Q: The target is PTS fructose transporter subunit IIA from Oceanobacillus: MSDKDLLKSAYISLHENLASKQAVFERIAEIAVNNHITGCKNEIINGLFQRENQSTTGFLDGFAIPHVISETVNHASVFILKNEEGIDWESLDGQETIFFIALLIPEKSQSHHLKLLSAIARLLMDEEIRQKLLQATDKEEISNLLTPAVCNR

The starting minibinder is: QIERMIEELRKEMNKAIDEIEEEFEEKPESDDISYKDYEEAIQKIIELLRVYIKELREIKKKQ

Backbone model:
């Protein structure tokens, strides 16, 4: 599986108007089904909730990394949702979330995908990168900013 | 001075992430325990970044 298959333009959706955690998870699962990452929309939604209910994936300064490990996922994929309004993600820093980096991970080869998460986390430690992602207005800009994390792991 | 403190904090966080990755890679991949280990590693990384933001804010308050 090529690293370029992890994040495609079709997995990036900007200017969303989602109103709830449920809507976010439904949108992620919808994109995943439409791109043949999974055939099981409800399994993905339920898995995302199961993981999120253990502890928030709210990351920092308006970012969250919702994720699920599922046998119904065909290959590892990164999805980006950028919402117009903040959604409460129970983040410990008290900020609402507008930028979602979602990870759908097959049950096999889990150790490889931990490096993907850590690469994304290190990238997001850079305030300049975070601001560019929050200000981005097109998918290609977001893809280029995230390429170091998704292609080098 | 502030920039040096921020640089040291970033180095500490990157080292801690490296250690989590190394610890996880030493575990068997085909085990049900490996699923729980993966979730624990994810949670540790998220918590480290929350600590990073908290510490960064404290450093910047002292400007």
């Amino acid at each position: 599986m090529s690293d370029k298959d992890l994040l495609k333009s079709a997995y990036i959706s900007l200017h969303e108007n989602l109103a709830s955690k449920q809507a976010v998870f439904e949108r992620i699962a919808e994109i995943a089904v439409n791109n043949h990452i999974t055939g099981c929309k409800n399994e993905i939604i339920n898995g995302l909730f199961q993981r999120e209910n253990q502890s928030t994936t709210g990351f920092l300064d308006g970012f969250a990394i919702p994720h699920v490990i599922s046998e119904t996922v065909n290959h590892a994929s990164v999805f980006i949702l950028k919402n117009e309004e903040g959604i409460d993600w129970e983040s410990l820093d008290g900020q609402e979330t507008i930028f979602f980096i979602a990870l759908l991970i097959p049950e096999k080869s889990q150790s490889h995908h931990l490096k993907l998460l850590s690469a994304i986390a290190r990238l997001l430690m850079d305030e300049e990168i975070r601001q560019k992602l929050l200000q981005a207005t097109d998918k290609e800009e977001i893809s280029n900013l995230l390429t170091p994390a998704v292609c080098n792991r | 001075q502030i920039e040096r403190m921020i640089e040291e904090l970033r180095k500490e966080m990157n080292k801690a992430i490296d250690e989590i990755e190394e610890e996880f890679e030493e575990k068997p991949e085909s085990d049900d325990i490996s699923y729980k280990d993966y979730e624990e590693a994810i949670q540790k990384i998220i918590e480290l970044l929350r600590v990073y933001i908290k510490e960064l804010r404290e450093i910047k308050k002292k400007q």

A: All structures and binding outcomes here are computed, and none has been measured.

Q: Binder Glu21 bonds to target Ser118 and Arg122, and binder Leu49 packs against target Phe59, Ala121 and Met125. Does Glu21Phe with Leu49Arg outperform the start?

A: No, predicted binding is on par, so the start remains the incumbent. In a different pose, Phe21 meets target Ser118, Ala121 and Arg122, while Arg49 pairs with Asp61 but nears the positive Arg130. Gains and losses may cancel.

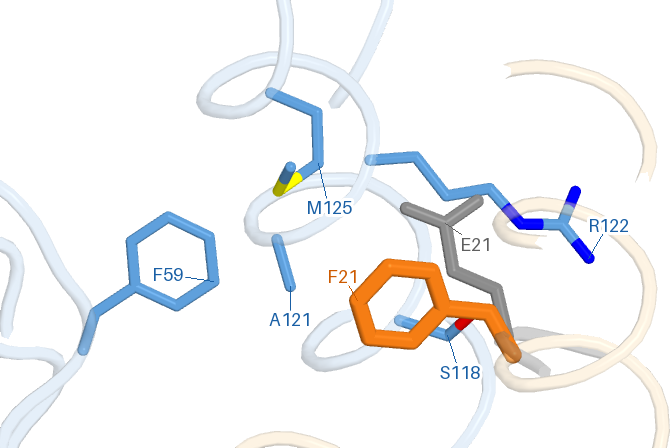
Glu21Phe near target Ser118 and Arg122, with the old side chain gray, the new orange and target residues blue. Each close-up shows one of several predicted models, with close polar atoms joined by dashes; the description keeps to bonds found in a majority of the models.

Q: Binder Tyr38 touches target Ile69, Ile105, Gln110, His113 and Leu114; Glu47 has no steady partner. Should we expect Tyr38Ile with Glu47Phe to help?

A: Expect no meaningful change; the incumbent stays. Ile38 reaches only target Gln110, and Phe47 finds no lasting contact. The contacts don't explain why losing the ring's packing is tolerated.

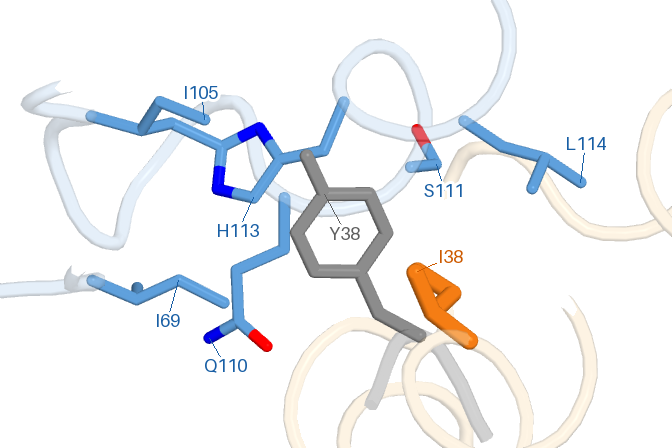
Tyr38Ile near target Ile69, Gln110 and Leu114.

Q: Binder Phe24 covers target Gln110, Ser111 and Leu114, and Leu49 meets Phe59, Ala121 and Met125. Is Phe24Gln with Leu49Ile an improvement?

A: Predicted binding is neither better nor worse, so neither edit is kept. Gln24 retains only target Leu114, while Ile49, similar in size to leucine, keeps all three partners.

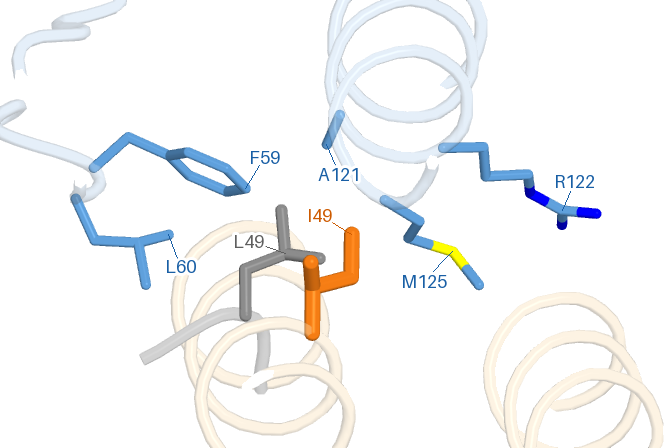
Leu49Ile near target Phe59, Ala121 and Met125.

Q: Binder Arg10 and Met13 touch target Met125, and Glu21 bonds to Ser118 and Arg122. What is the estimate for Arg10Ser, Met13Gln and Glu21Asp together?

A: They likely impair binding greatly and are dropped. No reliable pose emerges, so contacts cannot identify the cause.

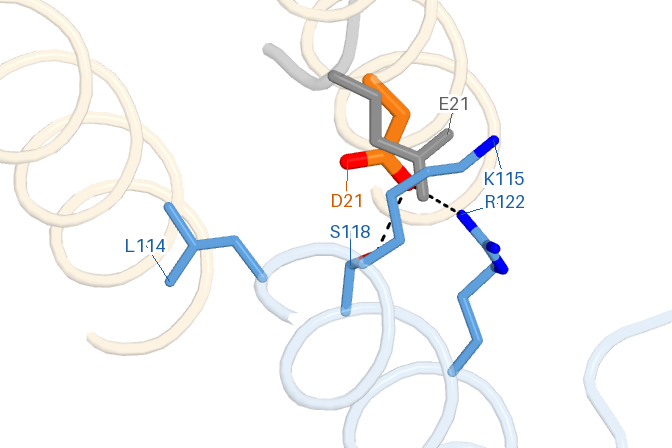
Glu21Asp near target Ser118 and Arg122.

Q: Binder Tyr52 touches target Met125 and hydrogen-bonds to its backbone. How does Tyr52Phe alter recognition?

A: Predicted recognition improves, making this the incumbent. Phe52 packs against target Phe59 and Met125. This greasy patch seems to suit a plain ring better than one bearing a hydroxyl.

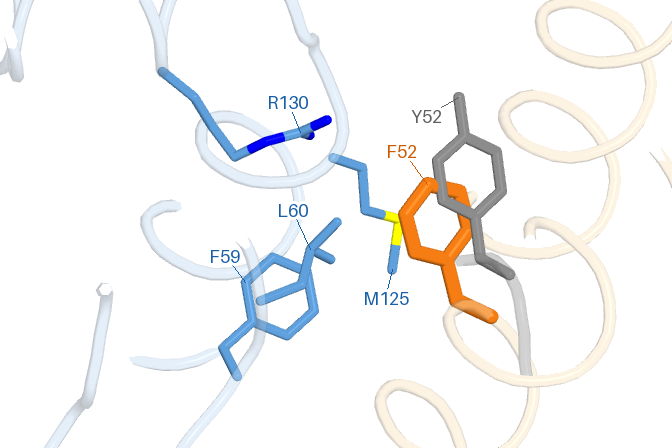
Tyr52Phe near target Phe59 and Met125.

Q: Binder Leu49 now touches target Phe59 and Ala121. Is it correct that Leu49Ala outperforms the incumbent?

A: Correct, by prediction, and it is kept. Ala49 touches both and Met125, while binder Ile46 gains target Phe59 and binder Glu39 bonds to Arg51 and His67. A small side chain may let the second helix settle closer.

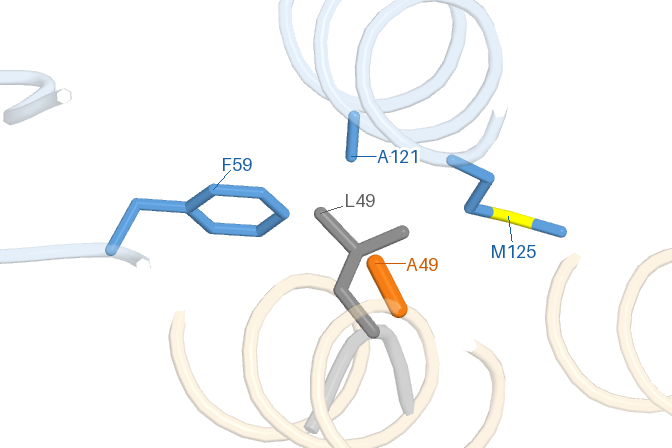
Leu49Ala near target Phe59, Ala121 and Met125.

Q: Binder Arg10 grazes target Met125, Ile17 touches Arg122, and Gln43 brushes Arg51 and Ser55. Would Arg10Ala, Ile17Leu and Gln43Asp improve the design?

A: No, expect a decline; the incumbent stands. Ala10 loses contact, Leu17 keeps target Arg122, and Asp43 bonds to Arg51 and Ser55. Weakened contacts at binder Tyr38 and Ile46 may outweigh those new bonds.

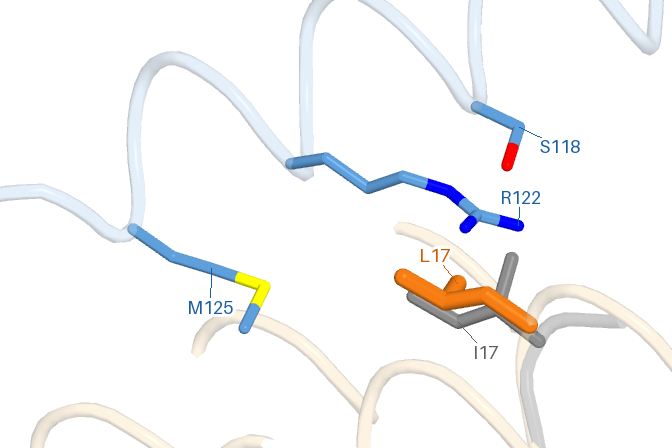
Ile17Leu near target Ser118 and Arg122.

Q: Binder Ala41 and Ile45 touch target Leu114, Ile45 also Ser118, and Phe52 Met125. Do Ala41Ser, Ile45Val and Phe52Leu represent an improvement?

A: No, a large predicted regression, with no dependable pose, and they are discarded. Making one nonpolar contact polar and shrinking two others may undermine the second helix's packing.

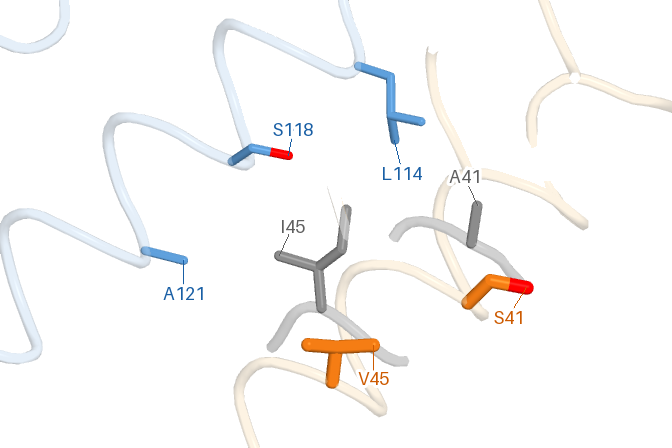
Ile45Val and Ala41Ser near target Leu114 and Ser118.

Q: Binder Asn14 grazes target Arg122 and Met125, Tyr35 touches Ile69, and Ile46 meets Phe59 and Leu117. How would you estimate Asn14His, Tyr35Arg and Ile46Met?

A: They likely improve binding, and all three join the incumbent. His14 hydrogen-bonds to target Arg122 and packs against Met125. Arg35 keeps Ile69 and adds a salt bridge to Glu107, and the longer Met46 extends to Ile65. Any of these could contribute.

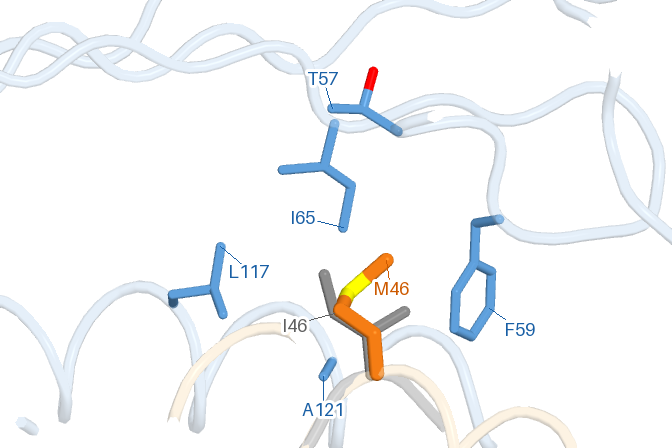
Ile46Met near target Phe59, Ile65 and Leu117.

Q: Binder Glu39 forms a salt bridge with target Arg51 and a hydrogen bond with His67. What does Glu39Ala do to recognition?

A: Predicted recognition worsens sharply, so Glu39 stays. Alanine holds neither partner, and binder Met46 slips off target Phe59, Ile65 and Leu117. The carboxylate probably anchors the helix, positioning its nonpolar neighbours.

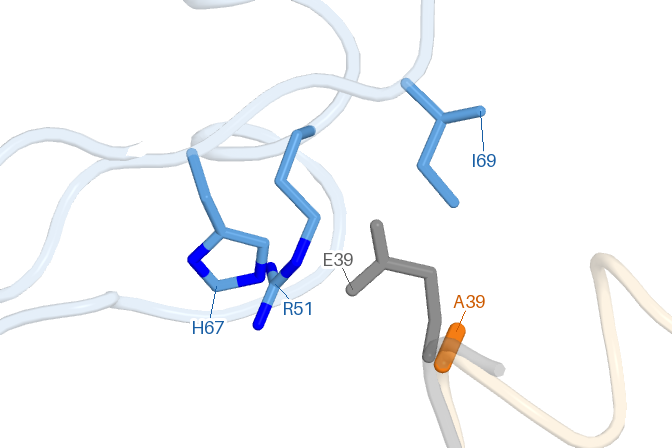
Glu39Ala near target Arg51 and His67.

Q: Binder Ala49 touches target Phe59, Ala121 and Met125; Ile53 touches Phe59, Leu60, Met125 and Arg130. Does Ala49Phe with Ile53Val beat the incumbent?

A: No, it is predicted to fall far short and is dropped. The pose shifts, with Phe49 trading target Ala121 for Leu60 and Val53 keeping only Leu60. The ring may wedge the surfaces apart while valine reaches too little.

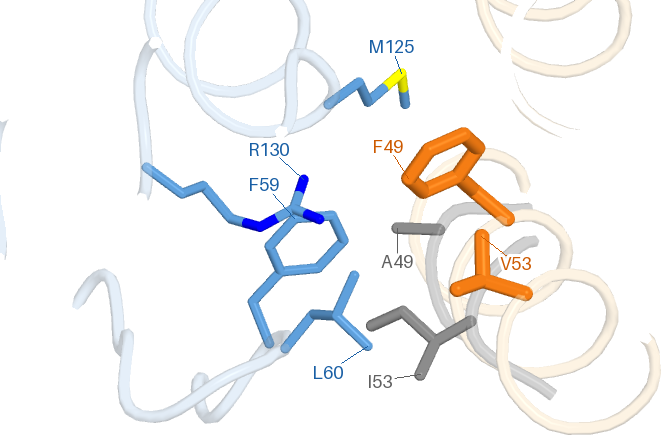
Ala49Phe and Ile53Val near target Phe59, Leu60 and Met125.

Q: Binder Met13 only brushes target Met125, and Tyr38 meets Ile69, Gln110, His113 and Leu114. If we introduce Met13Ser and Tyr38Phe, should binding improve?

A: Yes, improvement is expected, and this becomes the incumbent. Ser13 stays marginal, while Phe38 adds target Ile105 and Leu117. Without a hydroxyl the ring may sit deeper among them, though neither edit is isolated.

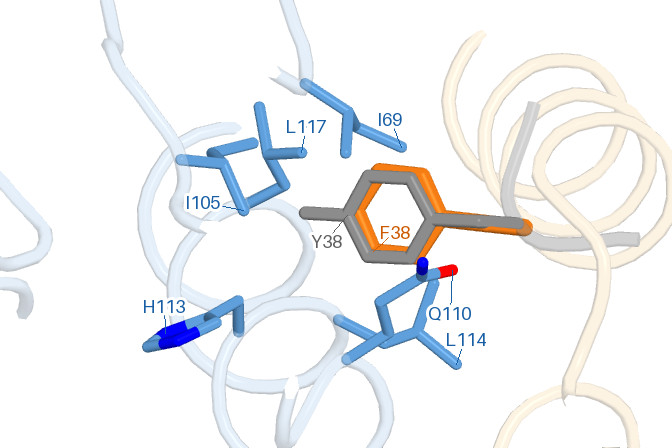
Tyr38Phe near target Ile69, Ile105, Leu114 and Leu117.

Q: Binder Arg57 pairs with target Asp61 but lies near the like-charged Arg130. Is Arg57Met an improvement?

A: No, a predicted regression, so Arg57 remains. Met57 has no stable partner, and binder Met46 loses target Phe59, Ile65 and Ala121. The salt bridge apparently outweighs the repulsion.

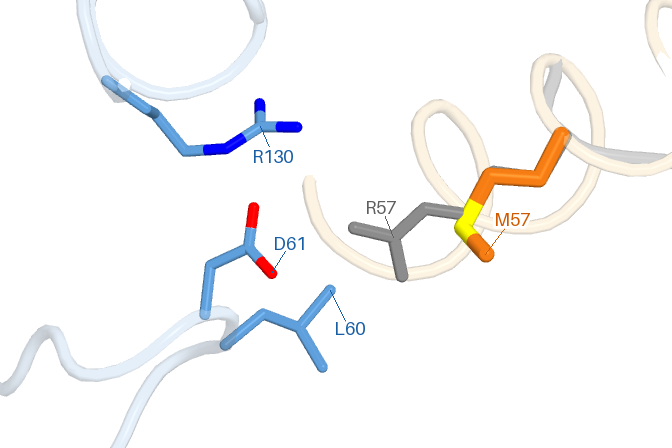
Arg57Met near target Asp61 and Arg130.

Q: Binder Glu21 hydrogen-bonds to target Ser118 and pairs with Arg122. Does Glu21Asp alone improve, impair or maintain binding?

A: It likely impairs binding and is not kept. Asp21 preserves both bonds and touches target Lys115, but binder His14 loses its hydrogen bond to Arg122, and Phe24 and Phe38 shed contacts. Holding the same partners with a shorter arm may pull neighbours out of place.

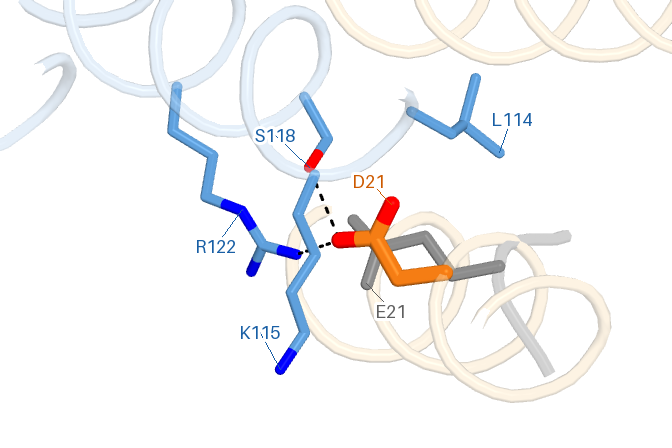
Glu21Asp near target Lys115, Ser118 and Arg122.

Q: Binder Ile33, in the loop, skims target Gln110, and Ala49 touches Phe59 and Met125. How do Ile33Val and Ala49Phe affect recognition?

A: It is predicted to worsen greatly; the incumbent holds. Val33 loses contact. Phe49 adds target Ile65 and Ala121, but binder His14 loses its Arg122 bond and Met125 packing, and Phe38 leaves Leu117. Bulk at 49 probably disturbs the wider fit.

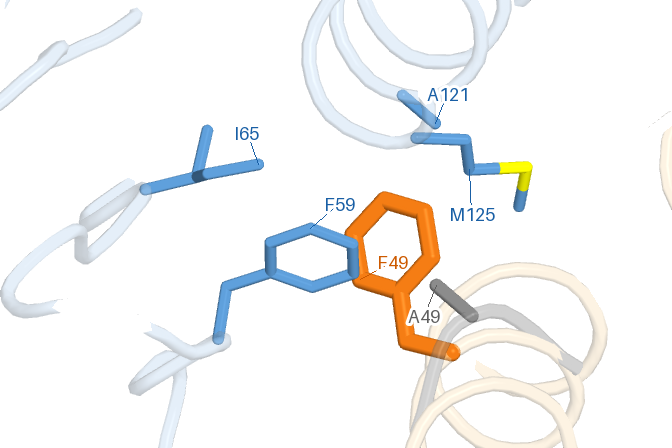
Ala49Phe near target Phe59, Ile65, Ala121 and Met125.

Q: Binder Ile45 rests on target Leu114 and Ser118, and Ala49 on Phe59 and Met125. Is it correct that Ile45Val with Ala49Phe outperforms the incumbent?

A: Incorrect; it is predicted to underperform by far and is set aside. Val45 moves to target Leu117, and Phe49 again adds Ile65 and Ala121. The same losses at binder His14 and Phe38 recur, suggesting that trimming position 45 cannot accommodate the ring.

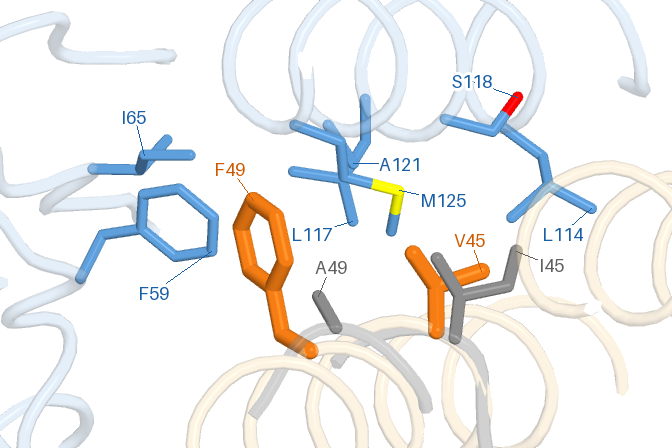
Ala49Phe and Ile45Val near target Phe59, Leu117 and Met125.

Q: Binder Ile17 touches target Arg122, Ala49 Phe59 and Met125, and Ile53 those two plus Leu60 and Arg130. Should we expect gains from Ile17Leu, Ala49Phe and Ile53Val?

A: No, expect a decline, leaving the incumbent in place. The pose shifts: Leu17 keeps target Arg122, Phe49 adds Ile65 and Ala121, and Val53 exchanges Met125 and Arg130 for Leu92. Crowding at 49 is again plausible, though the contacts don't explain the milder drop.

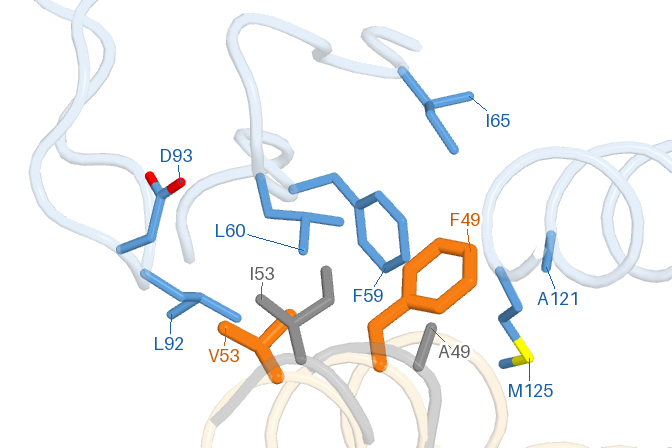
Ile53Val and Ala49Phe near target Phe59, Leu60, Leu92 and Met125.

Q: Binder His14 bonds to target Arg122 and touches Met125, Ser34 grazes Gln110, and Gln43 bonds to Ser55. Do His14Glu, Ser34His and Gln43Leu improve binding?

A: No, they give a large predicted regression and are dropped. Leucine cannot replace glutamine's hydrogen bond, but with no trustworthy pose the cause is uncertain.

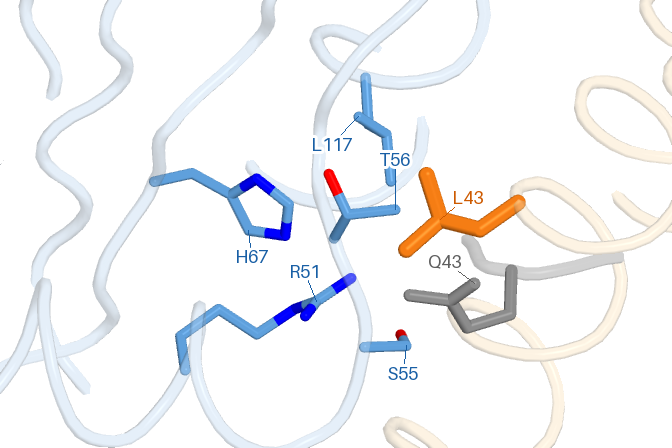
Gln43Leu near target Arg51 and Ser55.

Q: Which design is best overall?

A: The incumbent carrying Met13Ser, Asn14His, Tyr35Arg, Tyr38Phe, Ile46Met, Leu49Ala and Tyr52Phe, predicted with a confident interface to bind far better than the start: QIERMIEELRKESHKAIDEIEEEFEEKPESDDISRKDFEEAIQKIMELARVFIKELREIKKKQ

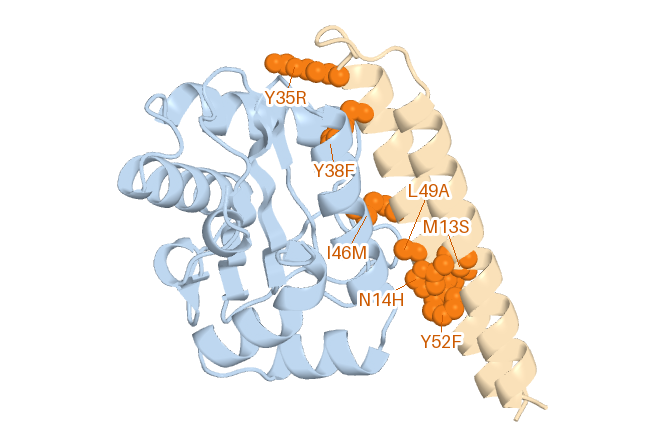
The final complex, target pale blue and binder pale orange, with changed side chains as orange spheres.

Q: What does this target want from a binder?

A: The predictions favor a close nonpolar fit along the binder's second helix. Phe38 lies among target Ile69, Ile105, Leu114 and Leu117, with binder Ile42 and Ile45 also covering Leu114. Around target Phe59 and Met125, they favor a small Ala49 flanked by Met46, Phe52 and Ile53.

They also favor matching charges at the edges: binder Glu39 with target Arg51 and His67, Glu21 with Ser118 and Arg122, and Arg57 with Asp61. Binder His14 and Arg35 add polar links, though their benefit is seen only alongside Met46.

Avoid removing the charge at 39 or 57, or shortening Glu21. Avoid phenylalanine at 49 too: although never tried alone, it accompanies a predicted decline every time, even when it touches more of the target.